Mutational analysis of a minibinder against an NmrA-like domain-containing protein

A tryptophan set in a β-strand is the most distinctive residue of the site examined on the target, an NmrA-like domain-containing protein. Nearby helices and loops present a mixture of nonpolar and charged side chains.

Target sequence: MFRHEIEKYLKKKTKGTDMEWTILRPVAFFENFTPDYLGKVFTTAWKMSLKGKPLQLVATSDIGLFAAAAFMNPEASKNHAFSLAGDELTLDQMSESFQKLTGKKVPTTYWIPVWLMMAAVKELGVMFQWFHDEGYGADIPALKNLNPALKTFEDWLKEDSQFETR

Starting sequence of the 85-residue minibinder: MFLFRKSAQELIREQVQKNLEKLIAKDPDLEKGSPLREIDASSDPDGIVEEIVLIRRETGDRIRLPLYIVTPRSIRRFSQELRKR

Here is the predicted structure of the unmutated complex.
């Protein structure tokens, strides 16, 4: 496991020293959701691959905020790893929120080109399969307790996205 | 992430810097320092390793944190390992 390899490396390099570390594990970024073609590819791949299972997502501004908080509170964060997510949504839940806030359907594209892209770019297809088979495991209630302003999809859509909301 | 114009690392670094600047602006005892050096123990290219230095004005003390941020590239490598099993 890649996360496990990084943590083993850090533990090996820091053994017998006073070096401190913090690992942040952000999940999928809300910023993948855009009105352009690549954003449509993201939502179409999500629809095709997750098959009703939820996906965890995070605003990149929240990644930055938790990183800054770790610098300012090293006793709570030293030698710990934190998975970061702000929301967990099925495609249907995301689509419902999007339509409520914008009055429009979630932008998608034709599934055949996306399927071909995922077959041709193996890393992309394997990543979405992993989202379906295993997925992320961030503890969103705990993160919300630490930062009550942690952004949901609706917060991010209104505040940071490239979409216009009502 | 893989669909952005910027790499995920650049995007994350921009957000980290932006939020640190907000914290510095709120706390008159803090200022941004120059990095003393890059972290020499950072031989693993799979994460972001960054040394950010803040200086406490009252004491001159330096606050340093070597930070690993595991990016979407980590997810891809993890997926490749699953296929080997």

All structures and changes in binding described here were predicted by computation rather than measured. Each candidate was made from, and compared with, the best design then available, termed the parent sequence.

1. In simulations of the complex, the A8S+L65H variant was predicted to bind more favorably than the starting design. The starting design could not be placed reliably on the target, whereas this candidate could. Binder Ser8, in helix 1, lay against target Phe29. Binder His65, in strand 4, hydrogen-bonded to target Thr22 and sat among Glu20, Trp21, Phe71, Pro74 and Lys78. Histidine plausibly suited this partly polar, partly aromatic patch, although neither mutation was tested alone. Both were carried forward.

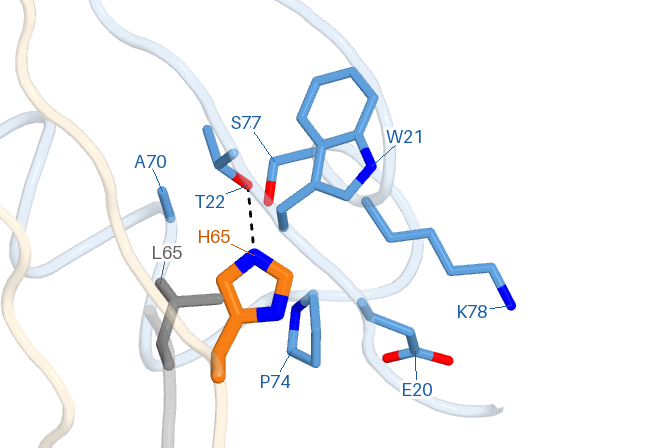
L65H, with the old side chain in gray, the new one in orange, and target residues including Glu20, Trp21 and Thr22 in blue. These views use one predicted model apiece and draw its polar contacts as dashes; the text goes by what most predictions agree on, which may be fewer bonds.

2. For V16S, the predicted verdict was a greatly impaired binder. Binder Val16, in helix 1, had rested on target Ala67, and with serine no dependable complex emerged. A smaller, polar side chain probably could not maintain this close nonpolar fit. The parent sequence was retained.

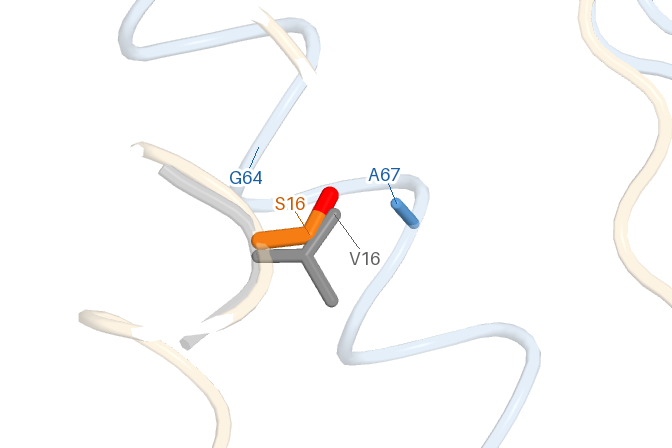
V16S beside target Gly64 and Ala67.

3. With I69H, modelled binding weakened. Binder Ile69, in strand 4, had covered target Leu24 and Pro26, but the histidine variant had no well-defined placement. Neither target side chain can hydrogen-bond to an imidazole ring, which may explain the preference for isoleucine. The mutation was discarded.

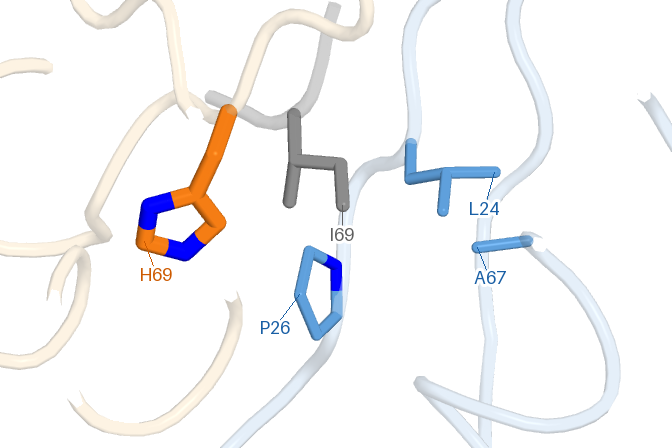
I69H with target Leu24, Pro26 and Ala67.

4. After L20D, the predicted affinity for the target was far lower. Binder Leu20, in helix 1, had lain against target Phe71, and its replacement left the arrangement of the complex uncertain. Burying a carboxylate beside a phenyl ring would be expected to strip away water without supplying a compensating partner. Leucine was kept.

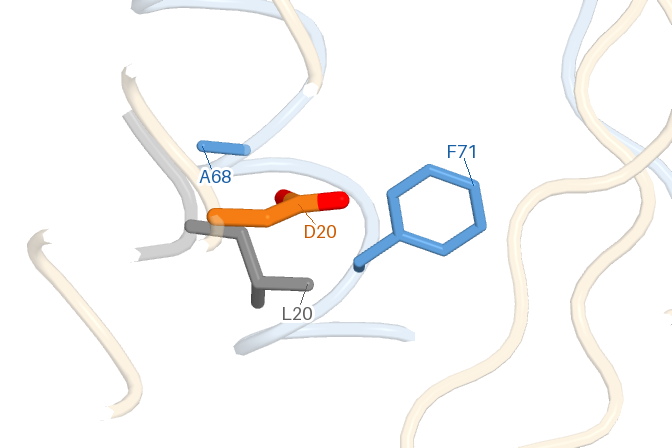
L20D near target Ala68 and Phe71.

5. V70D in the binder strengthened computed binding to the target. In strand 4, binder Val70 had touched target Ile6 and made a backbone hydrogen bond with target Leu24. Aspartate preserved that bond and exchanged the Ile6 contact for packing and a salt bridge with target Arg25. Elsewhere, binder Arg64 gained contact with target Met19, while binder Pro72 and Phe78 left target Phe2. The charge pairing was the likeliest source of the gain, and V70D entered the parent sequence.

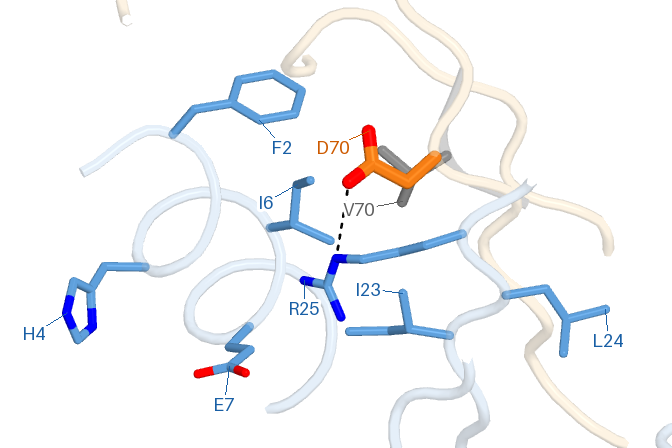
V70D among target residues including Ile6, Leu24 and Arg25.

6. The R73Y+F78Y variant was predicted to bind less favorably than the parent sequence. Within binder helix 2, position 73 had no persistent target contact before or after. Binder Phe78 had met target Met127 and Trp130, whereas Tyr78 lay against target Glu5, and binder Leu3 also lost target Met127. The added hydroxyl may have disfavored the nonpolar setting, but the effects of the two mutations were not separated. Neither was kept.

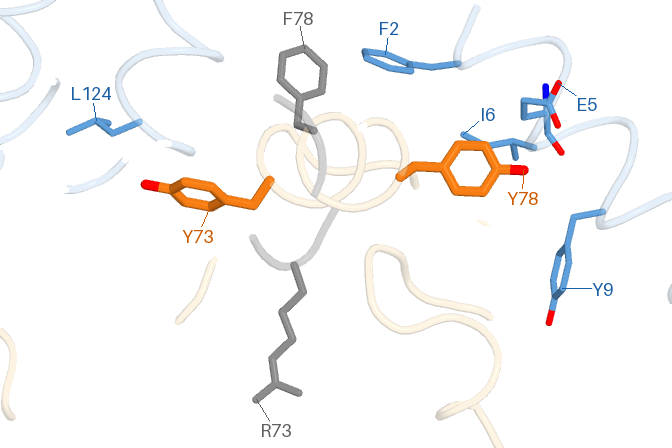
R73Y+F78Y, with the old binder superimposed on the new pose, near target Glu5, Ile6 and Tyr9.

7. The computed verdict on S8M was an impaired binder. In helix 1, methionine retained serine's contact with target Phe29 and also reached target Asn32. However, binder Leu11, Val49 and His65 lost packing against target Phe29, Tyr9 and Thr22, respectively. The longer side chain may have gained its contact at the expense of the wider fit, and serine remained.

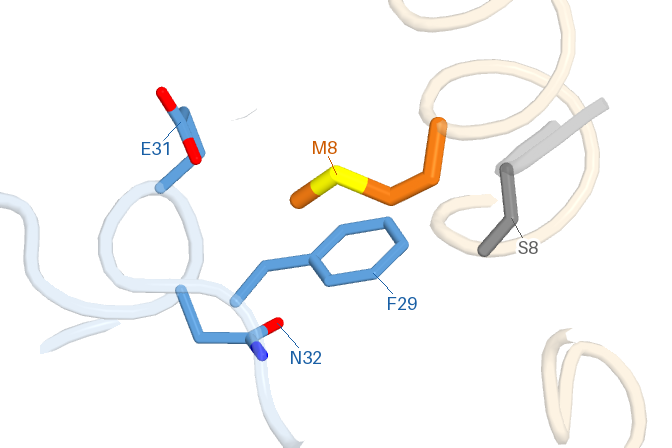
S8M with target Phe29, Glu31 and Asn32.

8. With I63L+P66L, predicted binding improved. Both positions lay in binder strand 4, and residue 63 touched target Phe71 in either form. Binder Pro66 had contacted target Thr14, Met19, Glu20 and Trp21, with a backbone hydrogen bond to Thr22. Leucine kept most of these contacts, reached target Leu10 and Lys13, and added a backbone bond to Glu20. Binder Arg64 also gained a salt bridge with target Asp18. Leucine has the backbone NH that proline lacks, so better strand pairing was a reasonable explanation, though P66L was not isolated. Both mutations were adopted.

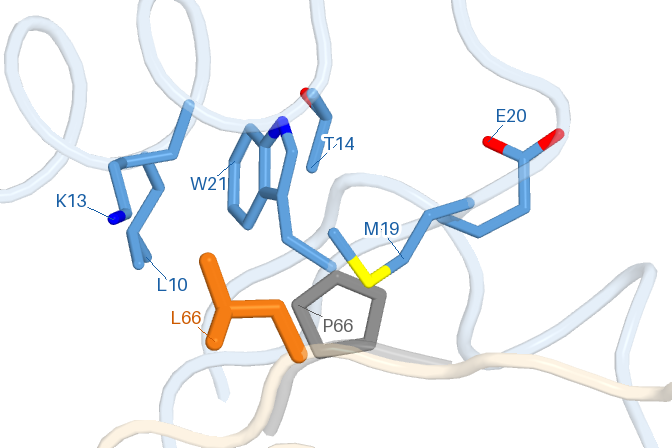
P66L among target Leu10, Lys13, Thr14, Met19, Glu20 and Trp21.

9. After L66S+I69W, the modelled affinity was lower. Binder Ser66 retained only the backbone bond to target Thr22, giving up leucine's packing and the bond to Glu20. Binder Trp69 touched target Pro26 but no longer Leu24, and binder His65 lost target Glu20 and Trp21. Too little bulk at one strand position, too much at the other, or both could have been responsible. The candidate was set aside.

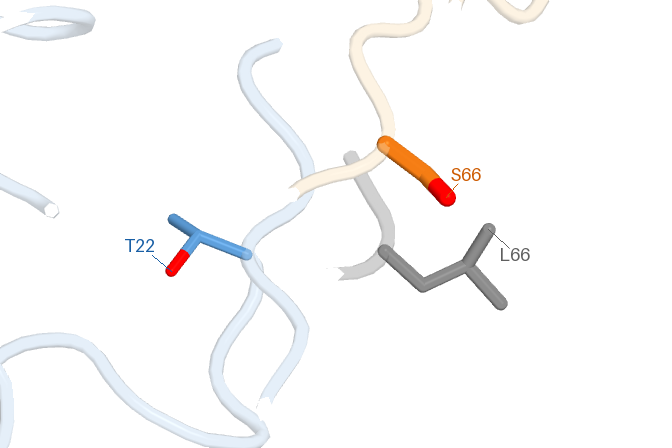
L66S beside target Thr22, with the old binder superimposed on the new pose.

10. E50F+S74E in the binder was predicted to strengthen binding. Binder Glu50, in strand 3, had made no lasting target contact, whereas Phe50 met target Phe71. Position 74, in binder helix 2, lacked a steady partner in either form. Binder Leu36 also gained target Phe71, and binder Leu30 and Leu54 reached target Met72, although some contacts elsewhere lapsed. Fuller hydrophobic cover of this patch probably helped, but a contribution from S74E could not be excluded. Both were carried forward.

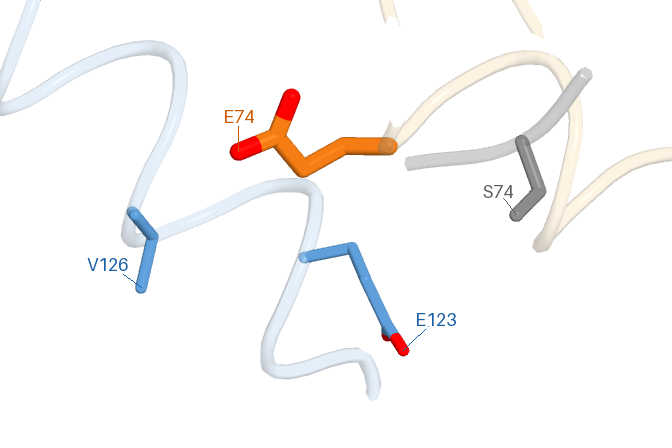
S74E with target Glu123 and Val126.

11. In the simulated complex, the I39A+F50E variant was predicted to bind far less favorably than the parent sequence. Binder Ile39, in strand 2, had only grazed target Tyr9, and alanine made no consistent contact. Binder residue 50 left target Phe71 for marginal contacts with Leu24, Arg25, Pro26 and Phe29. The binder shifted, and its Leu36 and Ile52 also lost target Phe71. Because earlier parents had accommodated Glu50, that reversal alone might not explain so large a loss. Both mutations were rejected.

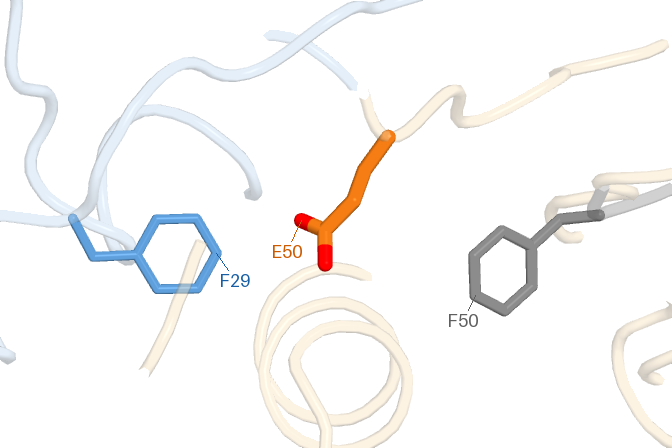
F50E near target Phe29, with the old binder superimposed on the new pose.

12. For H65W, the prediction was an impaired binder. Tryptophan kept most of the neighbors of binder His65 and added target Ser77, but lost both packing and the hydrogen bond with target Thr22. Binder Phe50 also separated from target Phe71. The larger ring apparently sacrificed a polar interaction and disturbed nearby packing, and histidine was retained.

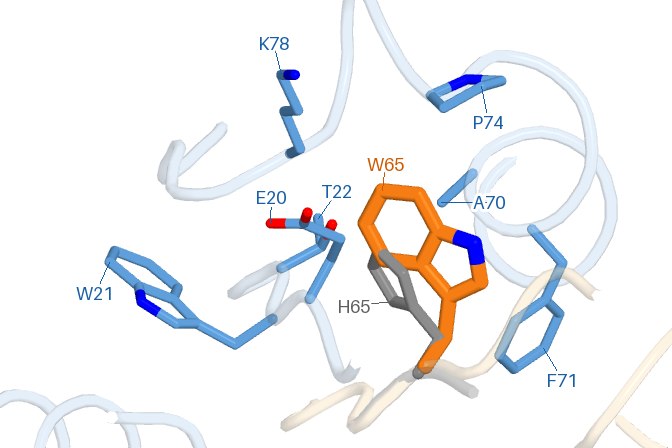
H65W among target residues including Trp21, Thr22, Phe71 and Pro74.

13. With V16A+L23I, computed binding weakened sharply. In helix 1, binder Ala16 only brushed target Gly64 and Ala67, whereas valine had sat against Ala67. Binder Ile23 kept leucine's contacts with target Ala68 and Met72, but binder Phe50, Leu54 and Ile69 lost target Phe71, Met72 and Ile63, respectively. Together with V16S, this suggested a need for valine's bulk at position 16, although altered branching at 23 may also have mattered. The parent sequence stood.

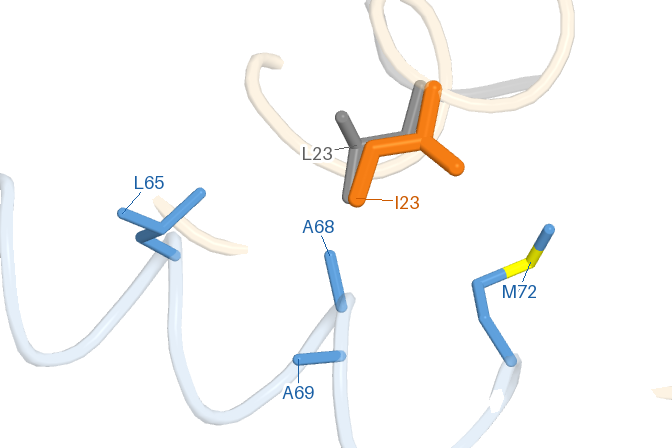
L23I with target Leu65, Ala68, Ala69 and Met72.

14. After F4N+I69V, the expected affinity was about the same. Binder Phe4, in a loop, had contacted target Leu38, Met117 and Leu124, whereas asparagine had no regular partner. Binder Val69 kept target Leu24 and Pro26 but lost Ile63. A new hydrogen bond from binder Arg5 to the backbone of target Asn32 may have compensated, though the contacts did not fully explain this tolerance. Neither mutation was adopted.

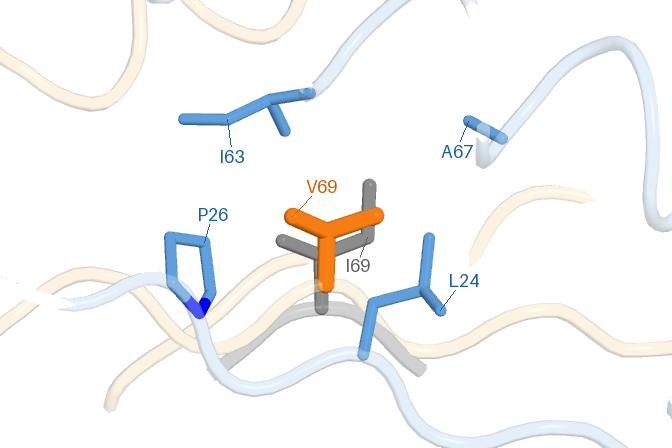
I69V with target Leu24, Pro26, Ile63 and Ala67.

15. L67V in the binder strengthened modelled binding. This strand 4 residue continued to touch target Leu24, Ala67 and Phe71 but no longer met Thr22. Binder His65 gained a hydrogen bond to the backbone of target Glu20, binder Ile39 reached target Lys13, and the salt bridge from binder Asp70 to target Arg25, which had lapsed in the parent sequence, reappeared. Valine is compact and favors β-structure, so it may have let the paired strands settle more closely. The mutation joined the parent sequence.

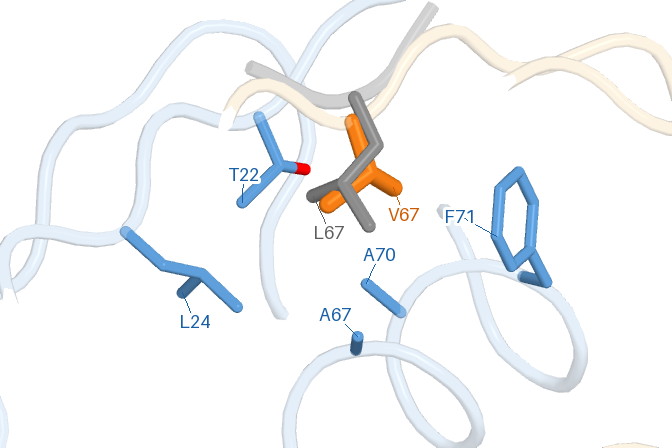
L67V among target Thr22, Leu24, Ala67, Ala70 and Phe71.

16. In simulations, the N19Q+I55R variant was predicted to bind about as favorably as the parent sequence. In helix 1, binder Gln19 stayed against target Gly64 and Leu65 but lacked asparagine's hydrogen bond to the backbone of target Ser61. Binder position 55, in strand 3, had no stable target contact with either residue. The lost bond therefore seemed to contribute little, unless I55R offset it. The parent sequence was left unchanged.

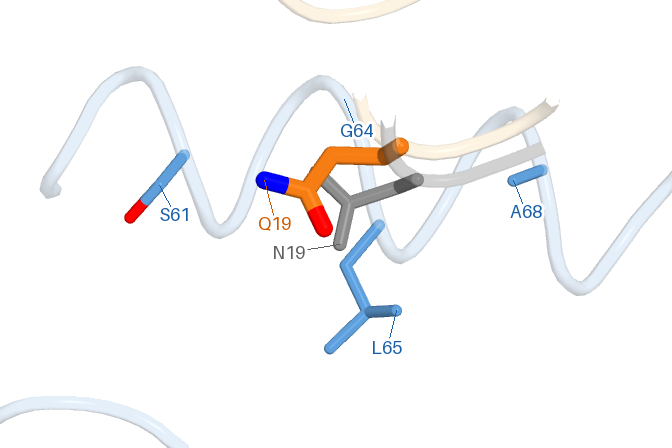
N19Q with target Ser61, Gly64, Leu65 and Ala68.

The best design overall was candidate 15, which carried A8S+E50F+I63L+L65H+P66L+L67V+V70D+S74E. It was predicted to bind far better than the starting design, and its interface was modelled with confidence.

Final sequence: MFLFRKSSQELIREQVQKNLEKLIAKDPDLEKGSPLREIDASSDPDGIVFEIVLIRRETGDRLRHLVYIDTPREIRRFSQELRKR

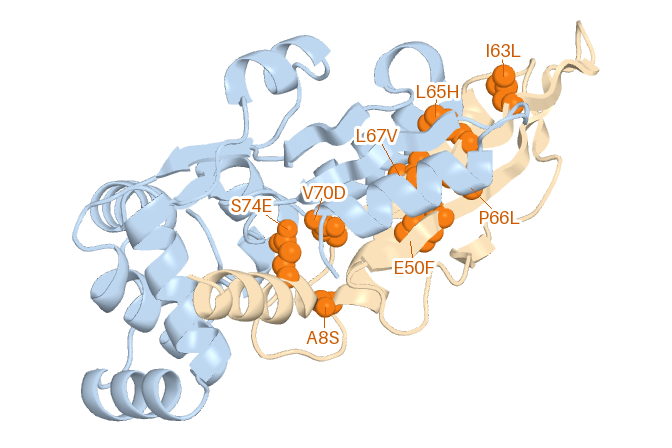
The whole final complex, with the target in pale blue, the binder in pale orange, and side chains that differ from the start as orange spheres.

Taken together, the predictions favored a binder strand whose backbone paired with target Glu20, Thr22 and Leu24. Along that strand they preferred a hydrogen-bonding histidine at 65, leucine at 66 with its nonpolar reach and available backbone NH, and a compact valine at 67. Binder position 69 suited a branched aliphatic residue over target Leu24 and Pro26, and position 70 an acid facing target Arg25.

They also favored hydrophobic cover for the target helix bearing Ala67, Ala68, Phe71 and Met72, supplied by binder Val16, Leu20, Leu23 and Phe50. Changes to avoid, on the predicted evidence, were a smaller residue at binder position 16, an acid at 20, a polar ring at 69, and added bulk at 8 or 65. Charge appeared useful where the target offered an opposite charge, and extra size only where the surrounding packing could accommodate it.